Tuning a nanobody against a START-like domain protein

The target was a START-like domain-containing protein from Bacteroidota. Its site combined a helical stretch rich in acidic residues with neighbouring strands and loops bearing aromatic and polar side chains. All structures and outcomes here were computed, and none has been tested in the lab.

Target sequence: MAAKKQQYQLEFVLSYSSFSALWDMISTPEGLEAWFADKAERTENNAIRFEWGGQQQTANIKNIKTNEYARFHWEDTPEKYFFEFRLAKNELTGELTLIITDFAFPDDMDDEKQLWESCVSNLCRVLGM

Starting nanobody: QVQLQESGGGLVQAGGSLRVSCAASGRLDNRYVMAWFRQAPGKEREFLAAMGGVGSTSYGDSVRGRFTISRDYAKNSVDLQLDGLRPEDTAVYYCAATFGFGDRRNANRYGYWGQGTQVTVSS

Residues are numbered sequentially along each chain, without an antibody scheme. At the start, the binder's CDR2 hydrogen-bonded to target Asp111. Its CDR3 set Phe101 among the target's Phe36, Trp74, Leu115, Trp116 and Cys119, and paired arginines with acidic residues. Each mutant was built on and compared with the best design so far, called the template.

The first mutant, Ser58Asp/Phe101Trp, showed a large loss in predicted binding. In CDR2, Ser58 had hydrogen-bonded to target Asp108, whereas aspartate made no steady contact, perhaps because like charges repel. Tryptophan kept the hydrophobic contacts of Phe101 and added target Trp52, but binder Arg105 lost its salt bridge to Asp108. Either replacement could have been responsible.

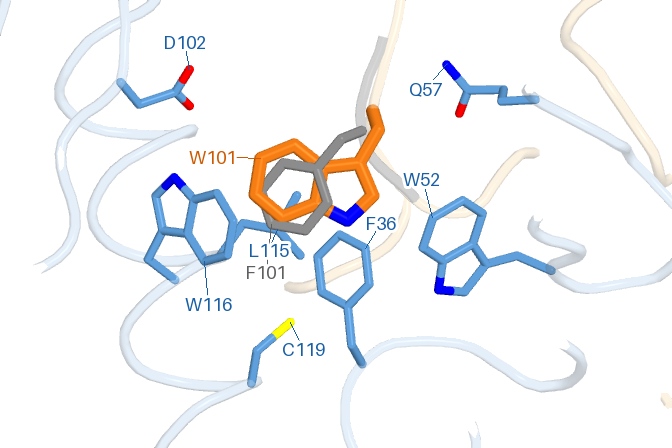
Phe101Trp beside target Phe36, Trp52, Leu115 and Trp116, with the old side chain gray, the new one orange and target residues blue. Each close-up shows one of several predicted models, with close polar atoms joined by dashes; the text goes by what most predictions agree on, which may be fewer bonds.

For Tyr32Trp/Ser56Arg, predicted affinity stayed about level, and the template was kept. Tryptophan in CDR1 reached target Gly53, where tyrosine had made no steady contact. Arginine in CDR2 traded the serine's hydrogen bonds to target Asp111 for packing and a salt bridge to Asp110, while binder Gly52 gained a backbone bond to Asp111. Gains and losses may have cancelled.

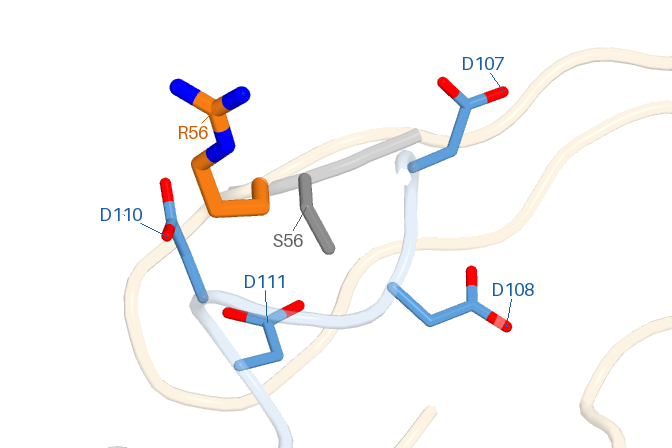
Ser56Arg near target Asp110 and Asp111.

With Gly55Asp/Tyr110Arg, the modelled interaction suffered. Binder Gly55 and Tyr110 had only grazed target Asp111 and Gln55, respectively, and neither replacement found a steady partner. Binder Ser56 and Arg109 lost their backbone hydrogen bonds to those same residues, suggesting that peripheral positions helped hold the loops in shape.

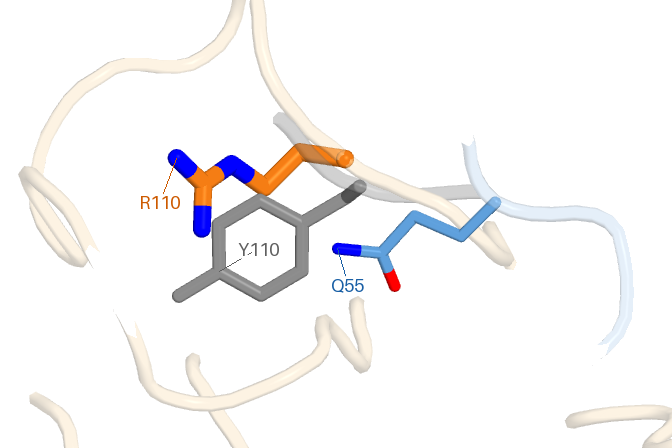
Tyr110Arg near target Gln55.

The prediction for Val54Thr/Phe101Tyr was that binding went down. Threonine added a hydrogen bond to target Asp111, and tyrosine added packing against Trp52 and a backbone bond to Gln57. The binder's CDR3 arginines also gained contacts, though Ser56 lost its backbone bond to Asp111. The contacts explain this poorly, although burying new hydroxyl groups can be costly.

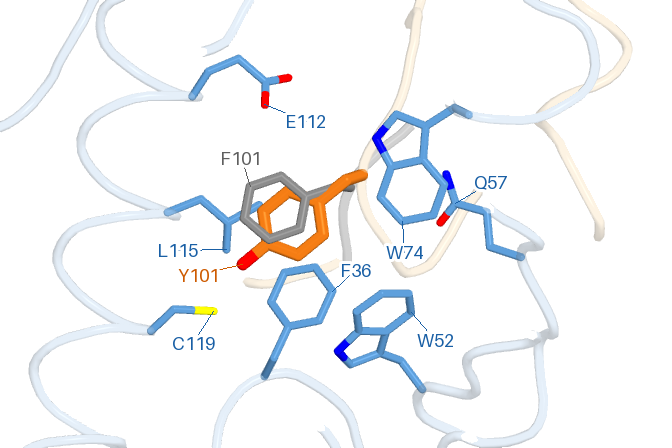
Phe101Tyr among target Phe36, Trp52, Gln57 and Trp74.

Following Ser56Tyr/Gly100Met, computed binding was reduced. Tyrosine lay against target Asp110 and Asp111 without the serine's hydrogen bonds, and methionine extended from CDR3 to Gln55 and Gln57. Binder Val54 also lost its hold on Asp111. Despite new polar contacts from CDR3, the bulkier pair seemed to loosen the grip of CDR2.

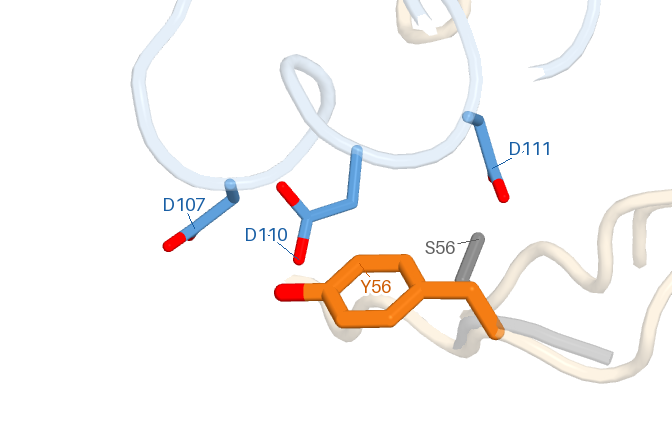
Ser56Tyr near target Asp107, Asp110 and Asp111, with the old binder overlaid on the new pose.

Phe101Ile/Arg109Tyr gave a large loss in predicted binding. It removed both the ring in the hydrophobic pocket and an arginine that had engaged target Gln55, Gln57 and Asp76. The mutant could not be placed reliably on the target, so its new contacts are unknown.

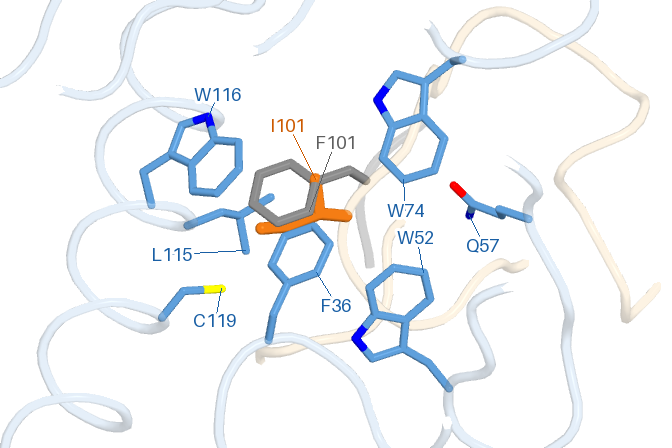
Phe101Ile with target Phe36, Trp74, Leu115 and Trp116.

For Gly52Lys, predicted affinity fell sharply. The glycine in CDR2 had only brushed target Asp111, and lysine formed a salt bridge with it. However, binder Val54 and Ser56 lost their backbone bonds to that aspartate. A long side chain here probably crowded the loop off its partner, whatever the appeal of the charge.

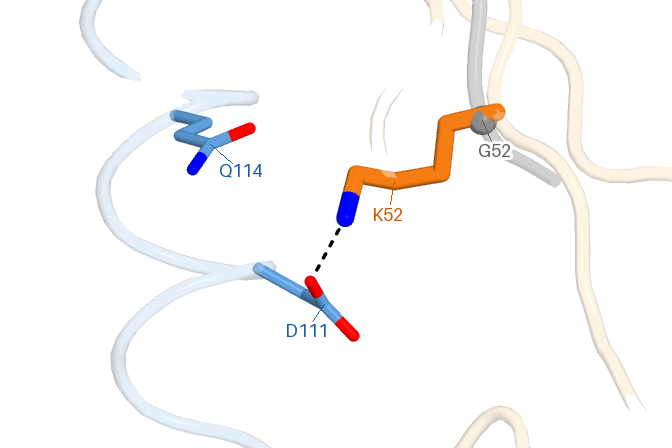
Gly52Lys near target Asp111 and Gln114, with the old binder overlaid on the new pose.

The modelled interaction suffered with Ser56Arg/Tyr112Leu. Arginine again exchanged bonds to target Asp111 for a salt bridge to Asp110. At the end of CDR3, leucine lost the tyrosine's hydrogen bond to the backbone of target Gly53 and made no steady contact. Ser56Arg had earlier been tolerated alongside Tyr32Trp, so the difference could reflect leucine's presence or tryptophan's absence.

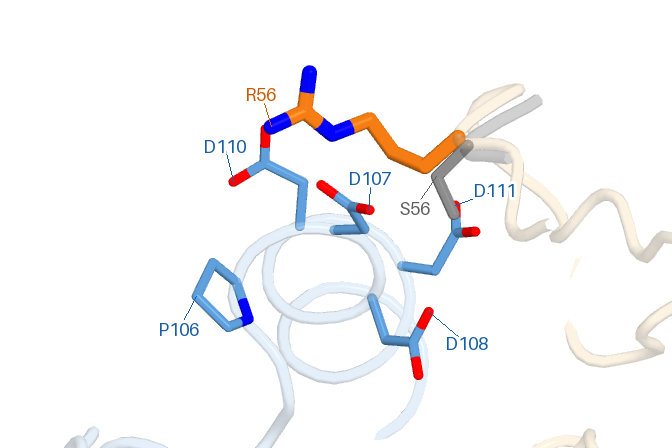
Ser56Arg near target Asp107, Asp108, Asp110 and Asp111.

For Met34Thr/Thr98Phe, the call was that predicted binding went up, and this mutant became the template. Position 34 in CDR1 had no steady target contact before or after. In CDR3, phenylalanine gave up the threonine's hydrogen bond to target Gln55 and only skimmed it. The contacts don't explain the gain, which may have arisen within the nanobody.

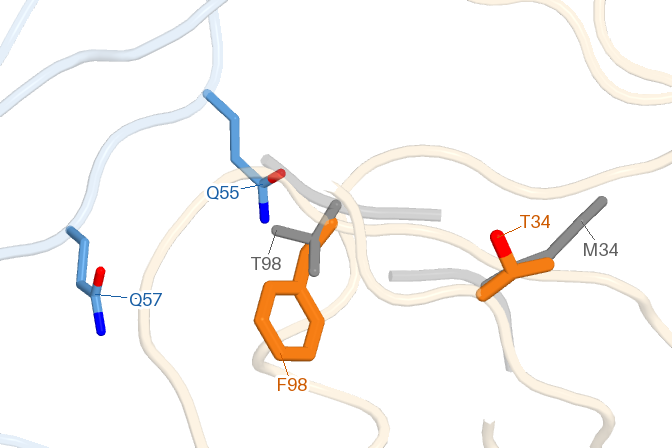
Thr98Phe and Met34Thr, with target Gln55 and Gln57.

After Gly52Leu/Thr57Leu, computed binding was greatly reduced. Leu52 pressed against target Asp111, while Leu57 lost the threonine's faint contact with Asp107. Binder Gly53 and Val54 lost their backbone bonds to Asp111. As with lysine, filling the space at position 52 appeared to displace CDR2.

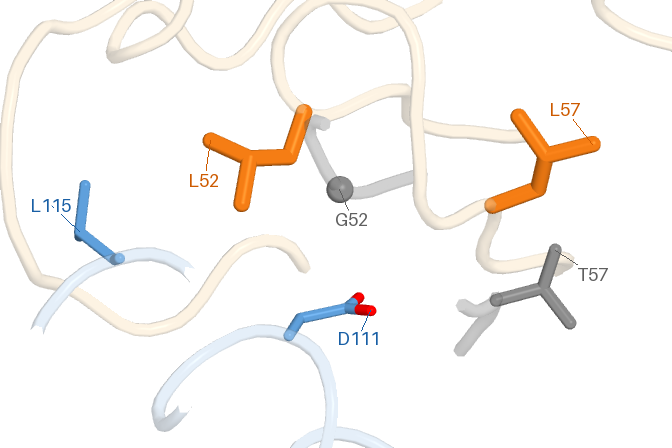
Gly52Leu and Thr57Leu, with target Asp111 and Leu115.

Tyr32Trp/Phe99Ala brought a gain in predicted binding, and both replacements joined the template. Tryptophan again rested on target Gly53, a residue whose lack of a side chain lets a flat ring approach. Alanine in CDR3 still touched target Trp52, and binder Arg31 gained a salt bridge to Asp38. Shrinking one residue may have made room for the other, but neither was tested alone.

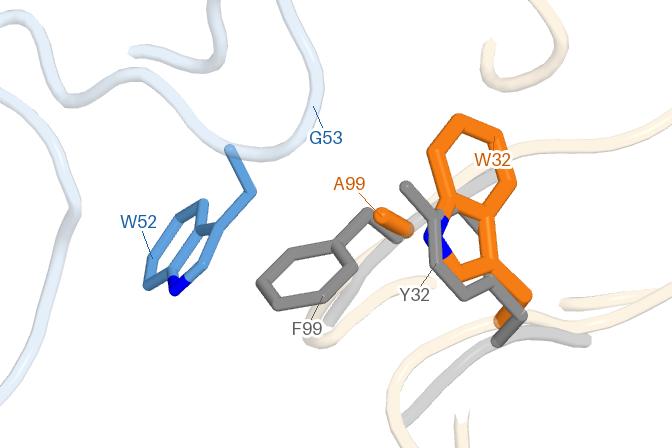
Phe99Ala and Tyr32Trp beside target Trp52 and Gly53.

For Arg31Leu/Phe101Tyr, predicted affinity dropped steeply. Leucine in CDR1 kept the contact with target Leu115 but could not form the salt bridge to Asp38. Tyrosine held most of the pocket contacts but lost Cys119. The missing charge and a hydroxyl in a greasy pocket were both plausible costs.

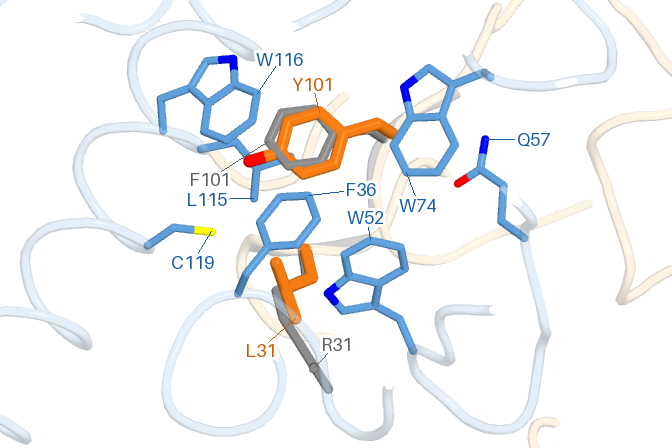
Phe101Tyr and Arg31Leu, with target Phe36, Trp52, Leu115 and Cys119.

The modelled interaction was essentially unaffected by Tyr59Ser/Tyr112Met, so the template stayed. Position 59 in CDR2 had no steady target contact either way. Methionine lost the hydrogen bond to target Gly53 and only brushed Gln55. That bond therefore looked dispensable here, and an incomplete explanation for the earlier Tyr112Leu mutant.

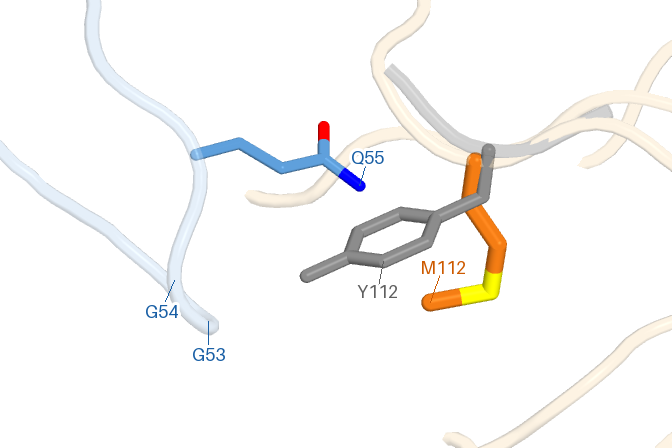
Tyr112Met near target Gly53, Gly54 and Gln55.

With Val33Ser, predicted binding was up, and this became the template. Neither side chain at this CDR1 position made steady target contact, so the effect was probably indirect. Binder Phe101 gained packing against target Glu112, Arg104 switched a salt bridge from Asp111 to Glu112, and Ser58 moved from Asp108 to Asp107. Binder Arg105 lost its bridge to Asp108. The smaller, polar residue may have let neighbouring loops settle differently.

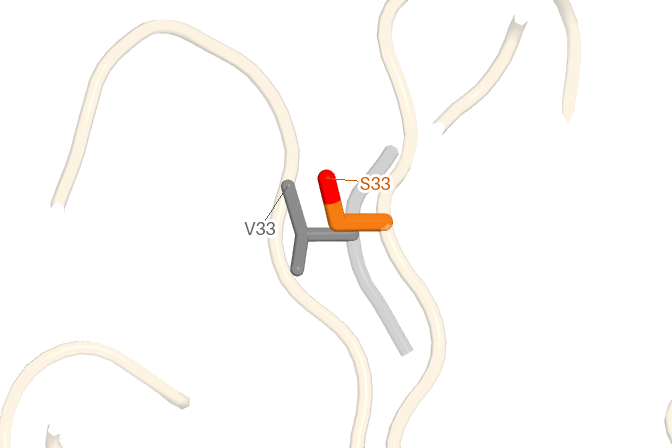
Val33Ser, with no target residue close enough to be drawn.

Following Ala99Phe/Gly111Leu, computed binding was much weaker. The restored phenylalanine lay against target Trp52 and made a backbone bond to Gln55, while leucine, also in CDR3, swapped the glycine's backbone bond to Gln55 for packing. Binder Arg31, Trp32 and Phe101 lost contact with target Asp38, Gly53 and Trp52, respectively, which suggested crowding.

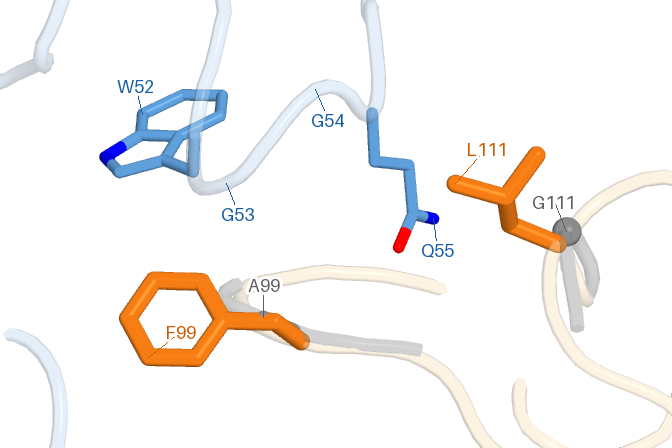
Ala99Phe and Gly111Leu near target Trp52, Gly53 and Gln55.

Gly100Arg/Arg109Lys showed a large loss in predicted binding. Arginine lay against target Trp52 and Leu115, which glycine had barely reached, while binder Ala99 lost Trp52 and Phe101 lost Glu112. Lysine formed a salt bridge to target Asp76 but gave up the hydrogen bonds to Gln55 and Gln57. As with methionine, bulk at position 100 may have disturbed the fit.

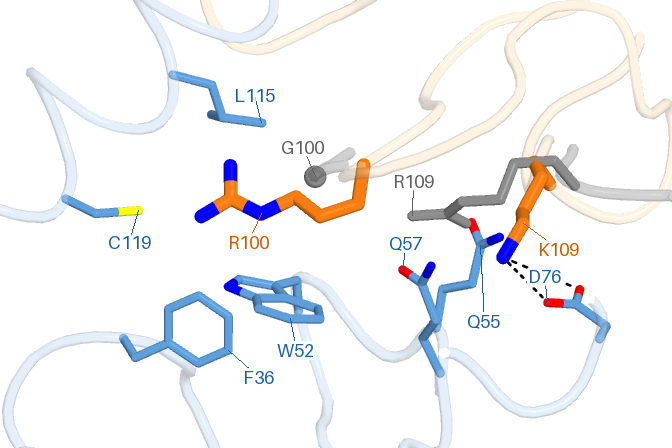
Gly100Arg and Arg109Lys, with target Trp52, Gln55, Gln57, Asp76 and Leu115.

The best design overall carried Tyr32Trp/Val33Ser/Met34Thr/Thr98Phe/Phe99Ala. It was predicted to bind far better than the start, with a confidently modelled interface.

Final nanobody: QVQLQESGGGLVQAGGSLRVSCAASGRLDNRWSTAWFRQAPGKEREFLAAMGGVGSTSYGDSVRGRFTISRDYAKNSVDLQLDGLRPEDTAVYYCAAFAGFGDRRNANRYGYWGQGTQVTVSS

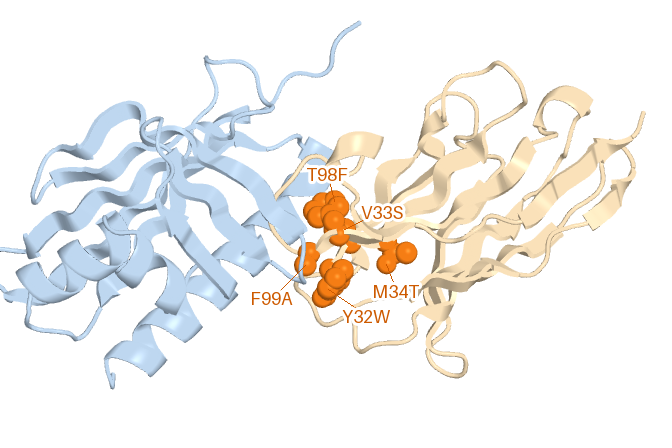
The final complex, with the target pale blue, the binder pale orange and side chains differing from the start as orange spheres.

For this target, the predictions favor a phenylalanine at binder position 101, set among target Phe36, Trp52, Leu115, Trp116 and Cys119. Every mutant that replaced it fared worse, though each carried a second change. They also favor a compact CDR2, with glycine at 52 and the backbone of Gly53, Val54 and Ser56 bonding to target Asp111. Around these, binder Arg31 pairs with target Asp38, Arg104 with Asp108 and Glu112, and Arg109 hydrogen-bonds to Gln55 and Gln57.

The preferred surroundings are tryptophan at binder position 32 together with alanine at 99, serine at 33, and threonine at 34 together with phenylalanine at 98. The predictions discourage side chains at binder Gly52 and, less certainly, bulk at Gly100 or Gly111 and aspartates facing the acidic helix. Above all, they warn against buying a new salt bridge or packing contact at the expense of the backbone hydrogen bonds to target Asp111 and Gln55.